User: An aspartate on a target loop sits among backbone groups of my nanobody's CDR2. What surrounds it? The target is a beta-xylosidase C-terminal concanavalin A-like domain-containing protein from leotiomyceta.

Target: MFQVRLVLCQIFLWAMSFAPTPHATSAESQWKWLNYNASAISPIGEVITIHTPPDTDIWRPSLEKDNFTAPYLYTSIPTANFESVKVTVQADWKTLFDQGGLVITFPERQGHNYLQWIKAGVEFTDGAPYLGVVGTDRLSDWSLSPMLQGADTGTASIEIVRDGADAWVYAIEGTTRRALRQVTWAFGEGCSEKMHVGIYAAKPTRESGEGHEFDTLAVTFKAFSLKTKS

Starting nanobody: QVQLVESGGGVVQPGRSLRLSCAASGFTFSDYITGWYRQAPGKQRELVAYIGFIRGTPRYADSVKGRFTISRDNSKNTMYLQMNSLKPEDTAVYYCARIDKGYPGDGYWGQGTQVTVSS

Predicted structure:
Amino acid sequence: MFQVRLVLCQIFLWAMSFAPTPHATSAESQWKWLNYNASAISPIGEVITIHTPPDTDIWRPSLEKDNFTAPYLYTSIPTANFESVKVTVQADWKTLFDQGGLVITFPERQGHNYLQWIKAGVEFTDGAPYLGVVGTDRLSDWSLSPMLQGADTGTASIEIVRDGADAWVYAIEGTTRRALRQVTWAFGEGCSEKMHVGIYAAKPTRESGEGHEFDTLAVTFKAFSLKTKS
Amino acid sequence: QVQLVESGGGVVQPGRSLRLSCAASGFTFSDYITGWYRQAPGKQRELVAYIGFIRGTPRYADSVKGRFTISRDNSKNTMYLQMNSLKPEDTAVYYCARIDKGYPGDGYWGQGTQVTVSS
């Protein structure tokens, strides 16, 4: 029964992905900004810098505190077509909860009146940059892992991979692919017909000091790769 | 119930020291990111010092680095701020806080303790 649902979901989304839609170029019409006033371009083959204002995050610790205020550059794809996404992210991570990385969202999940998403990247906490992964089905559930490479330069490479009904999140550290989190609800029962995939940056905590309370965090992205089925 | 109670504020001359204390109930300091905010008259509240829960590494605002020391005594569930070489610009209400992830204003903090540095 579960396998039949997966096949039907793939068939519907696969058929929609083969609809006569022009092959996407790097044109801005395929990519959009949320919470950021700039021209959208594809991050593929680009170096993108997001300058996030303070007081921004993506986090839902309760239904009454649903925060999706961070700059987010994304594209929409049929969920059935998703294979993987990865990016290399770099910043001067220095202030509590400074963040940058990948976000995928499932805006049309059947039977849900709240947005589901996965957030993966660098998050500054406990005096250091860490690799953070948040799975948000109903509420946010956060995992932390030390950066085994790149902490001195503030650089991490993060990948989200579909495996059947699951999403797996990895750190890419040289030639090593290190598992960070499994998310078992992402591609399973009642899957969203389309999903959003992209890069984000957040700065939940303002800088201290007179005249610095509105300083932005600059987060740079490179080597963005989105792999989809045809 | 989460409660935080600050103590140890007062009026001191420049160059002197004060030690602030924060007693917590309803949670354990070592399980959370905790720290000290201050708010001077007419200014926004700023994070002065904090300790995380994974490695316990203290972090400081540049304006107090080298003069202030944050610490925790987990056996007493108490957090401290040792303030040395006080300057008039350190005059503020000081708040201890449990700093919750994702929103700077969403944590828990006490009612504050006044520190006044004046000659």

Expert: That is target D126; numbering runs sequentially along each chain, without an antibody scheme. Elsewhere, binder I33, Y50 and I99 cover a hydrophobic patch formed by target L96 and F97, while binder K101 reaches among aromatic rings to target E123. All structures here are computed, and each outcome rests on a model's rating of the interface, not a measurement.

User: Quick sanity check on I54Q: gain, loss, or wash?

Expert: A predicted loss. In CDR2, I54 lies against target D126 and Y130, and its backbone hydrogen-bonds to D126. The glutamine design has no reliable pose, so I can only infer that a polar amide suits the tyrosine ring less well.

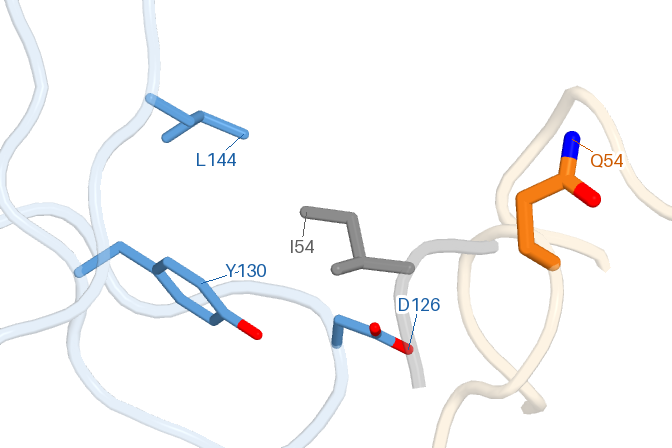
I54Q laid onto the earlier pose, with the old side chain gray, the new one orange, and target D126, Y130 and L144 blue. Here and below, any dashes link polar atoms that lie close in one sampled model; the text counts only contacts that most of the models share.

User: Does F53Y leave binding unchanged?

Expert: No, predicted binding goes down. Binder F53 meets target D126 through its backbone, a bond tyrosine could also make, yet this design cannot be placed with confidence. The contacts don't explain why an added hydroxyl hurts.

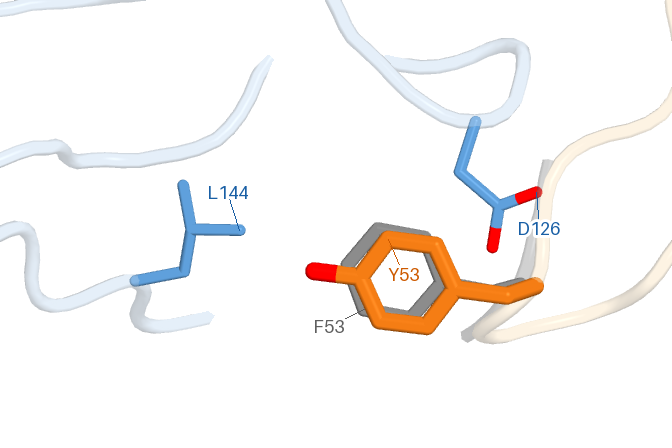
F53Y beside target D126 and L144.

User: Would a design with I33V, K101V and D106Q bind less well than the incumbent?

Expert: Yes, far less well in the prediction. I33 in CDR1 covers target L96 and F97. In CDR3, K101 lies against target W59, F97 and W142 and pairs with E123, while binder D106 pairs with target K65. The edits trim a hydrophobic side chain and remove both charges, and no dependable pose remains. The blame can't be assigned to one edit.

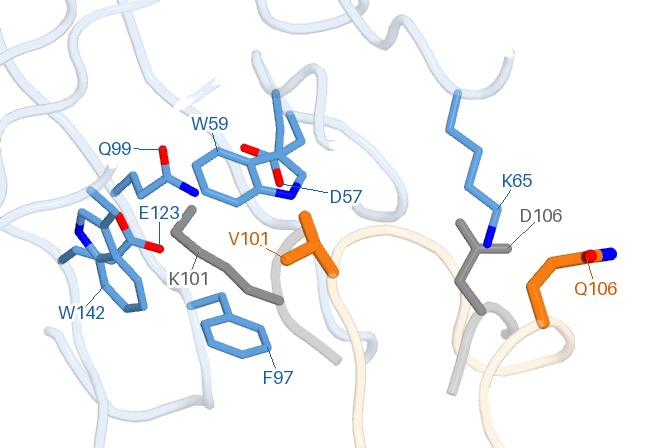
K101V and D106Q laid onto the earlier pose, near target W59, K65, F97, E123 and W142.

User: Verdict on Y103L?

Expert: Predicted to be strongly beneficial, so this becomes the incumbent. The CDR3 tyrosine only grazes target N67, whereas leucine settles against D55, N67 and P204. A smaller, branched hydrocarbon probably fits between these target loops better than a rigid ring.

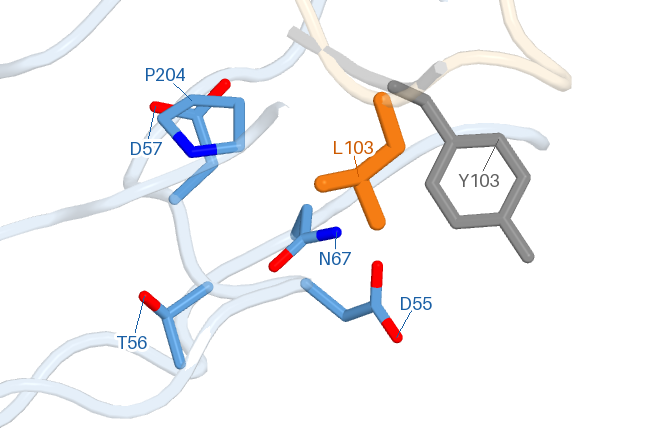
Y103L among target D55, N67 and P204.

User: Can the R55V design out-bind the incumbent?

Expert: No, it ties in the model, and R55 stays. Either residue hydrogen-bonds to target D126 through the CDR2 backbone, which may be why the side chain matters little.

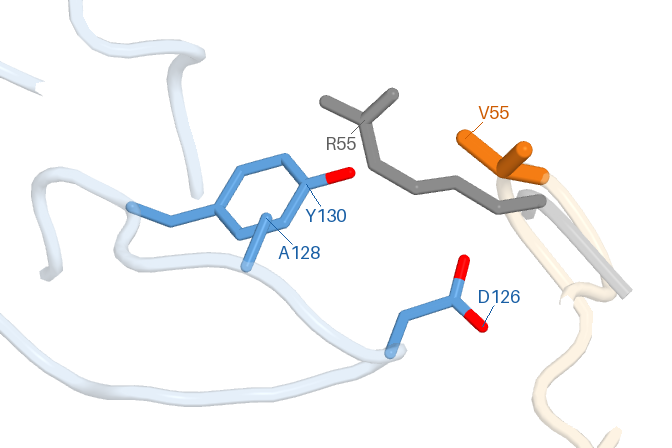
R55V near target D126, A128 and Y130.

User: Is D100E a gain, a loss, or a wash?

Expert: A computed wash, so it isn't adopted here. Both acids merely brush target F97, and the extra methylene gives CDR3 no new partner.

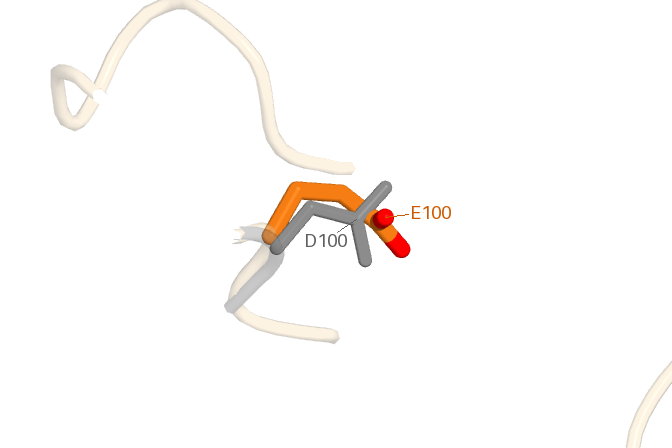
D100E, with no target residue close enough to draw.

User: Do Y32F, D100E and D106N together leave binding unchanged?

Expert: No, modelled binding goes up, and all three edits carry forward. Binder position 32 has no steady contact either way, and position 100 still skims target F97. Binder D106, by now only brushing target W59 and K65, becomes an asparagine that also grazes P61. Binder L103 even loses its packing with target N67. These contacts don't account for the gain.

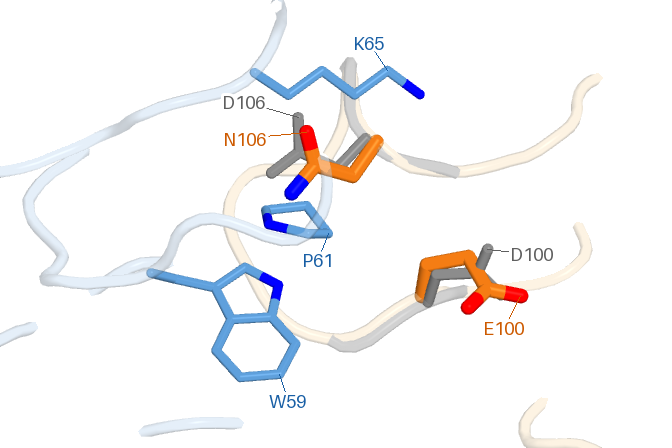
D106N and D100E with target W59, P61 and K65.

User: Would combining R55S, I99K and G102N weaken binding?

Expert: Yes, predicted binding falls sharply, with no trustworthy pose. In the incumbent, R55 contacts target D126, G127 and A128, I99 covers target L96 and F97, and G102 sits lightly by target D57, W59, F97 and P204. A charge on the hydrophobic patch or crowding at the glycine could be responsible, but neither is tested alone here.

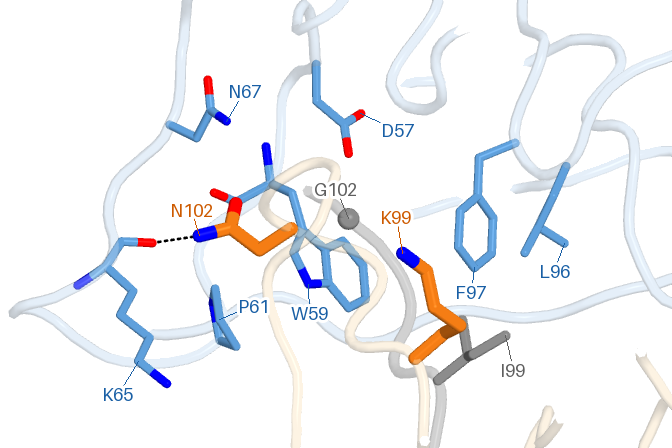
G102N and I99K near target D57, W59, L96 and F97.

User: What's the verdict on R59D?

Expert: Beneficial, by prediction, and it joins the incumbent. In CDR2, R59 rests on target F124 and G127; the shorter aspartate keeps only G127. Binder Y50 now presses against target D126 and hydrogen-bonds to the backbone of D126 and G127, while binder G52 loses its bond to D126 and R55 leaves target A128. Aspartate forms no salt bridge, so the benefit may come from letting CDR2 reseat.

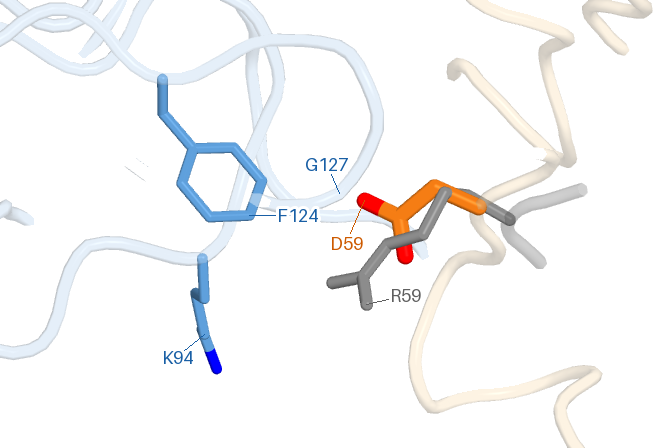
R59D with target K94, F124 and G127.

User: Can F53A beat the incumbent?

Expert: No, a tie is predicted, and F53 stays. Its ring now lies against target W142 and L144. Alanine gives that up but keeps the backbone bond to target D126, suggesting the ring is dispensable.

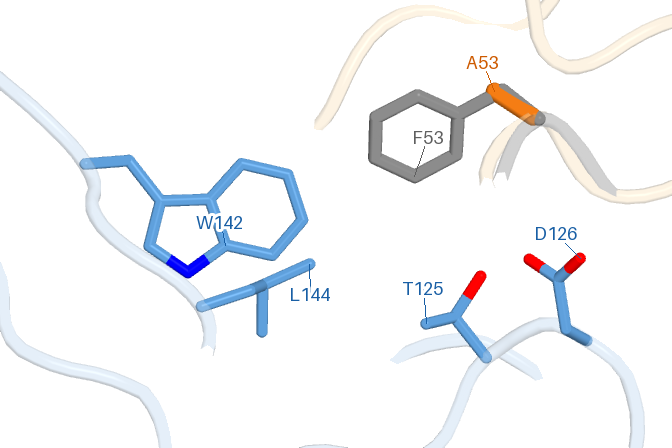
F53A near target D126, W142 and L144.

User: Quick check on F53V: gain, loss, or wash?

Expert: A wash in the model, leaving the incumbent in place. Again the ring contacts go and the backbone bond survives. Elsewhere, binder Q44 gains a hydrogen bond to target R206, and binder I33 slips off target L96.

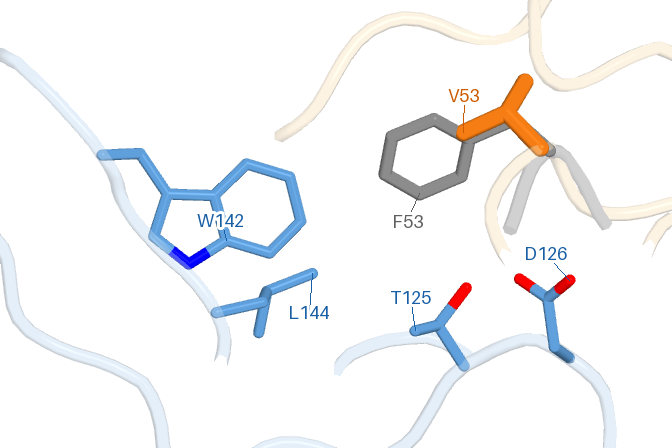
F53V near target D126, W142 and L144.

User: Is binding unchanged with G52N, I54L and L103V?

Expert: No, it is expected to go down. Binder N52 adds packing and a hydrogen bond at target D126, which glycine hardly reaches. However, binder L54 loses isoleucine's backbone bond and its contacts with target Y130 and L144, and binder Y50 lets go of target D126 and G127. In CDR3, V103 keeps leucine's partners, target D55 and P204. The CDR2 disturbance is the likelier cause, though no edit is isolated.

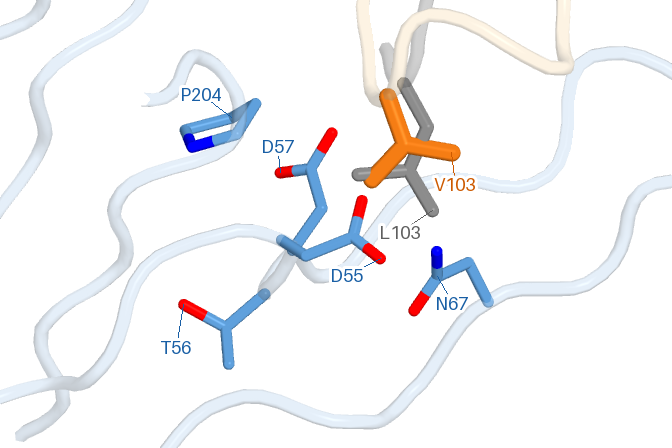
L103V beside target D55, N67 and P204.

User: Would the F53V, D59E and L103V design bind less well than the incumbent?

Expert: No, it is predicted to bind about as well, and it isn't kept. Binder V53 sheds the ring contacts but holds its backbone bond, E59 reaches target D126 as well as G127, and V103 still meets target D55 and P204. Valine thus seems acceptable at 103, at least in this company.

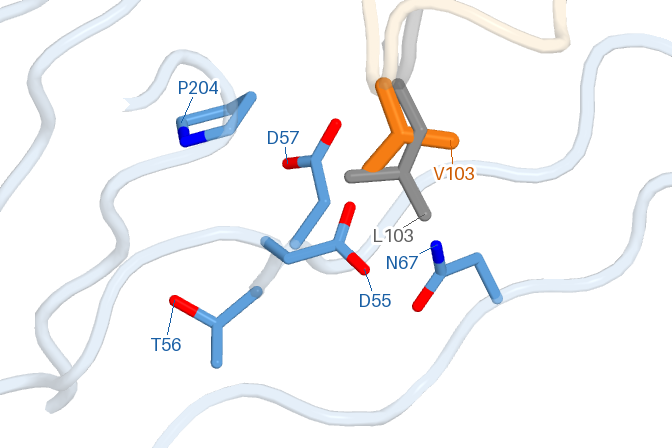
L103V with target D55, D57 and P204.

User: Verdict on G52K, F53R and L103Y?

Expert: Strongly detrimental in the prediction. Binder K52 gains packing against target D126 and G127, and binder R53 trades target W142 and L144 for a salt bridge with D126. Binder Y103 leaves target D55 and P204, only skimming D57 and N67. Framework contacts shift too, and binder I33 loses target F97. The result fits the earlier preference for leucine over tyrosine, although the new positive charges may share the blame.

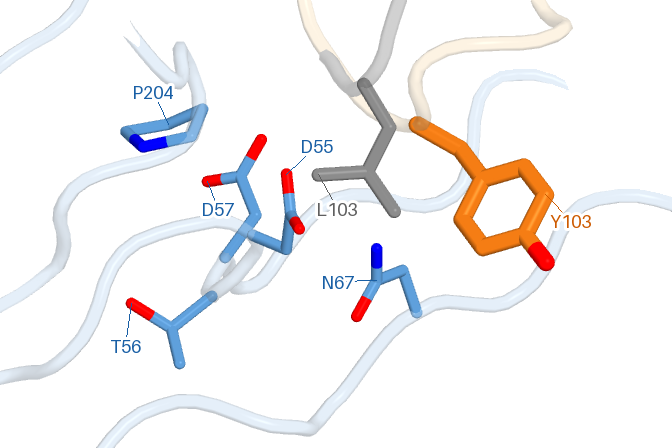
L103Y among target D55, D57, N67 and P204.

User: Can the G102F design out-bind the incumbent?

Expert: No, it falls short in the model. Where glycine makes only glancing contacts, the ring lies against target W59, P61, K65, D66 and N67. Binder K101 gains a salt bridge with target D57 but loses its backbone bond to W59, and binder Y50 loses its packing with target D126. The added bulk may displace contacts worth more than those it creates.

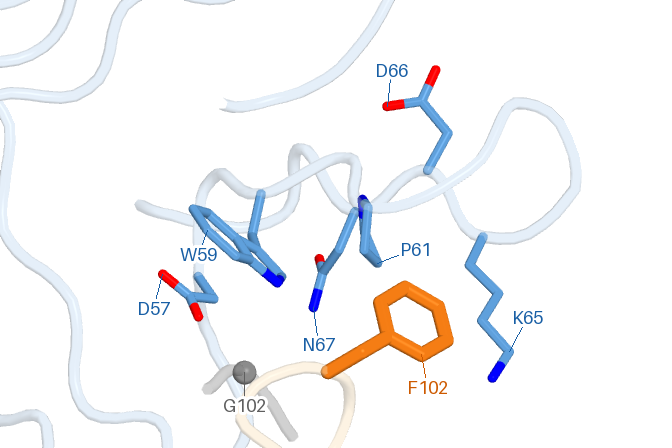
G102F beside target W59, P61, K65, D66 and N67.

User: And E100T, K101D and N106H: gain, loss, or wash?

Expert: A large predicted loss. Binder T100 still grazes target F97, and H106 loses asparagine's light contacts. Binder D101 still touches target W59, but lacks lysine's backbone bond to it, the packing with F97 and W142, and the salt bridge with E123. A short acid plausibly fails where a long chain with a positive tip fits, though the edits aren't separated.

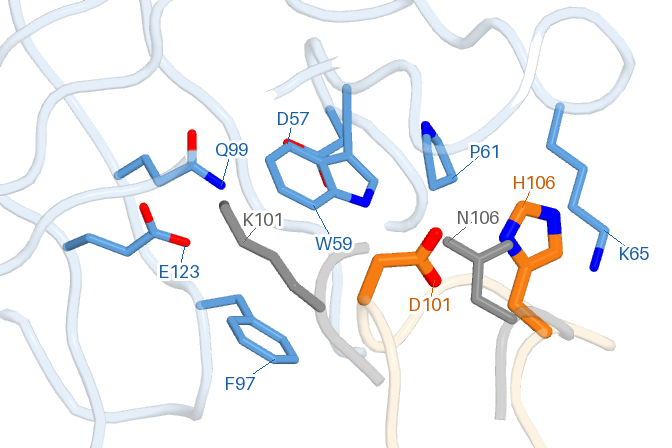
K101D and N106H near target W59, K65, F97 and E123.

User: Which design comes out best overall?

Expert: The one carrying Y32F, R59D, D100E, Y103L and D106N. It is predicted to bind far better than the start, and its interface is modelled with confidence.

Final nanobody: QVQLVESGGGVVQPGRSLRLSCAASGFTFSDFITGWYRQAPGKQRELVAYIGFIRGTPDYADSVKGRFTISRDNSKNTMYLQMNSLKPEDTAVYYCARIEKGLPGNGYWGQGTQVTVSS

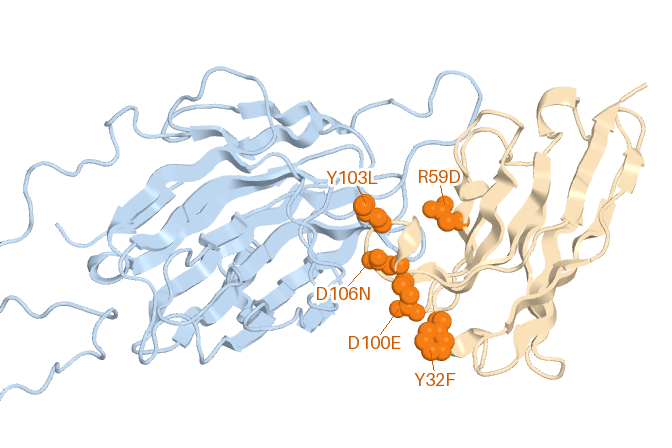
The final complex, with the target pale blue, the binder pale orange, and side chains that differ from the start as orange spheres.

User: So what does this target want from a binder?

Expert: In CDR3, the predictions favor a compact aliphatic residue at 103, such as leucine, against target D55 and P204, and glycine over a large ring at 102. They also appear to favor K101 reaching past the aromatic rings to target E123, and hydrophobic I33 and I99 over target L96 and F97, though that evidence comes from combined edits.

In CDR2, they favor backbone hydrogen bonds from positions 53 to 55 to target D126, with binder Y50 bonding to the same loop. Isoleucine suits 54, an acid does better than arginine at 59, and both 53 and 55 tolerate valine.

They argue against tyrosine at binder 53 or 103 and glutamine at 54, and less directly against replacing G52, putting a charge at 99 or giving up K101. Added contacts alone don't ensure better predicted binding.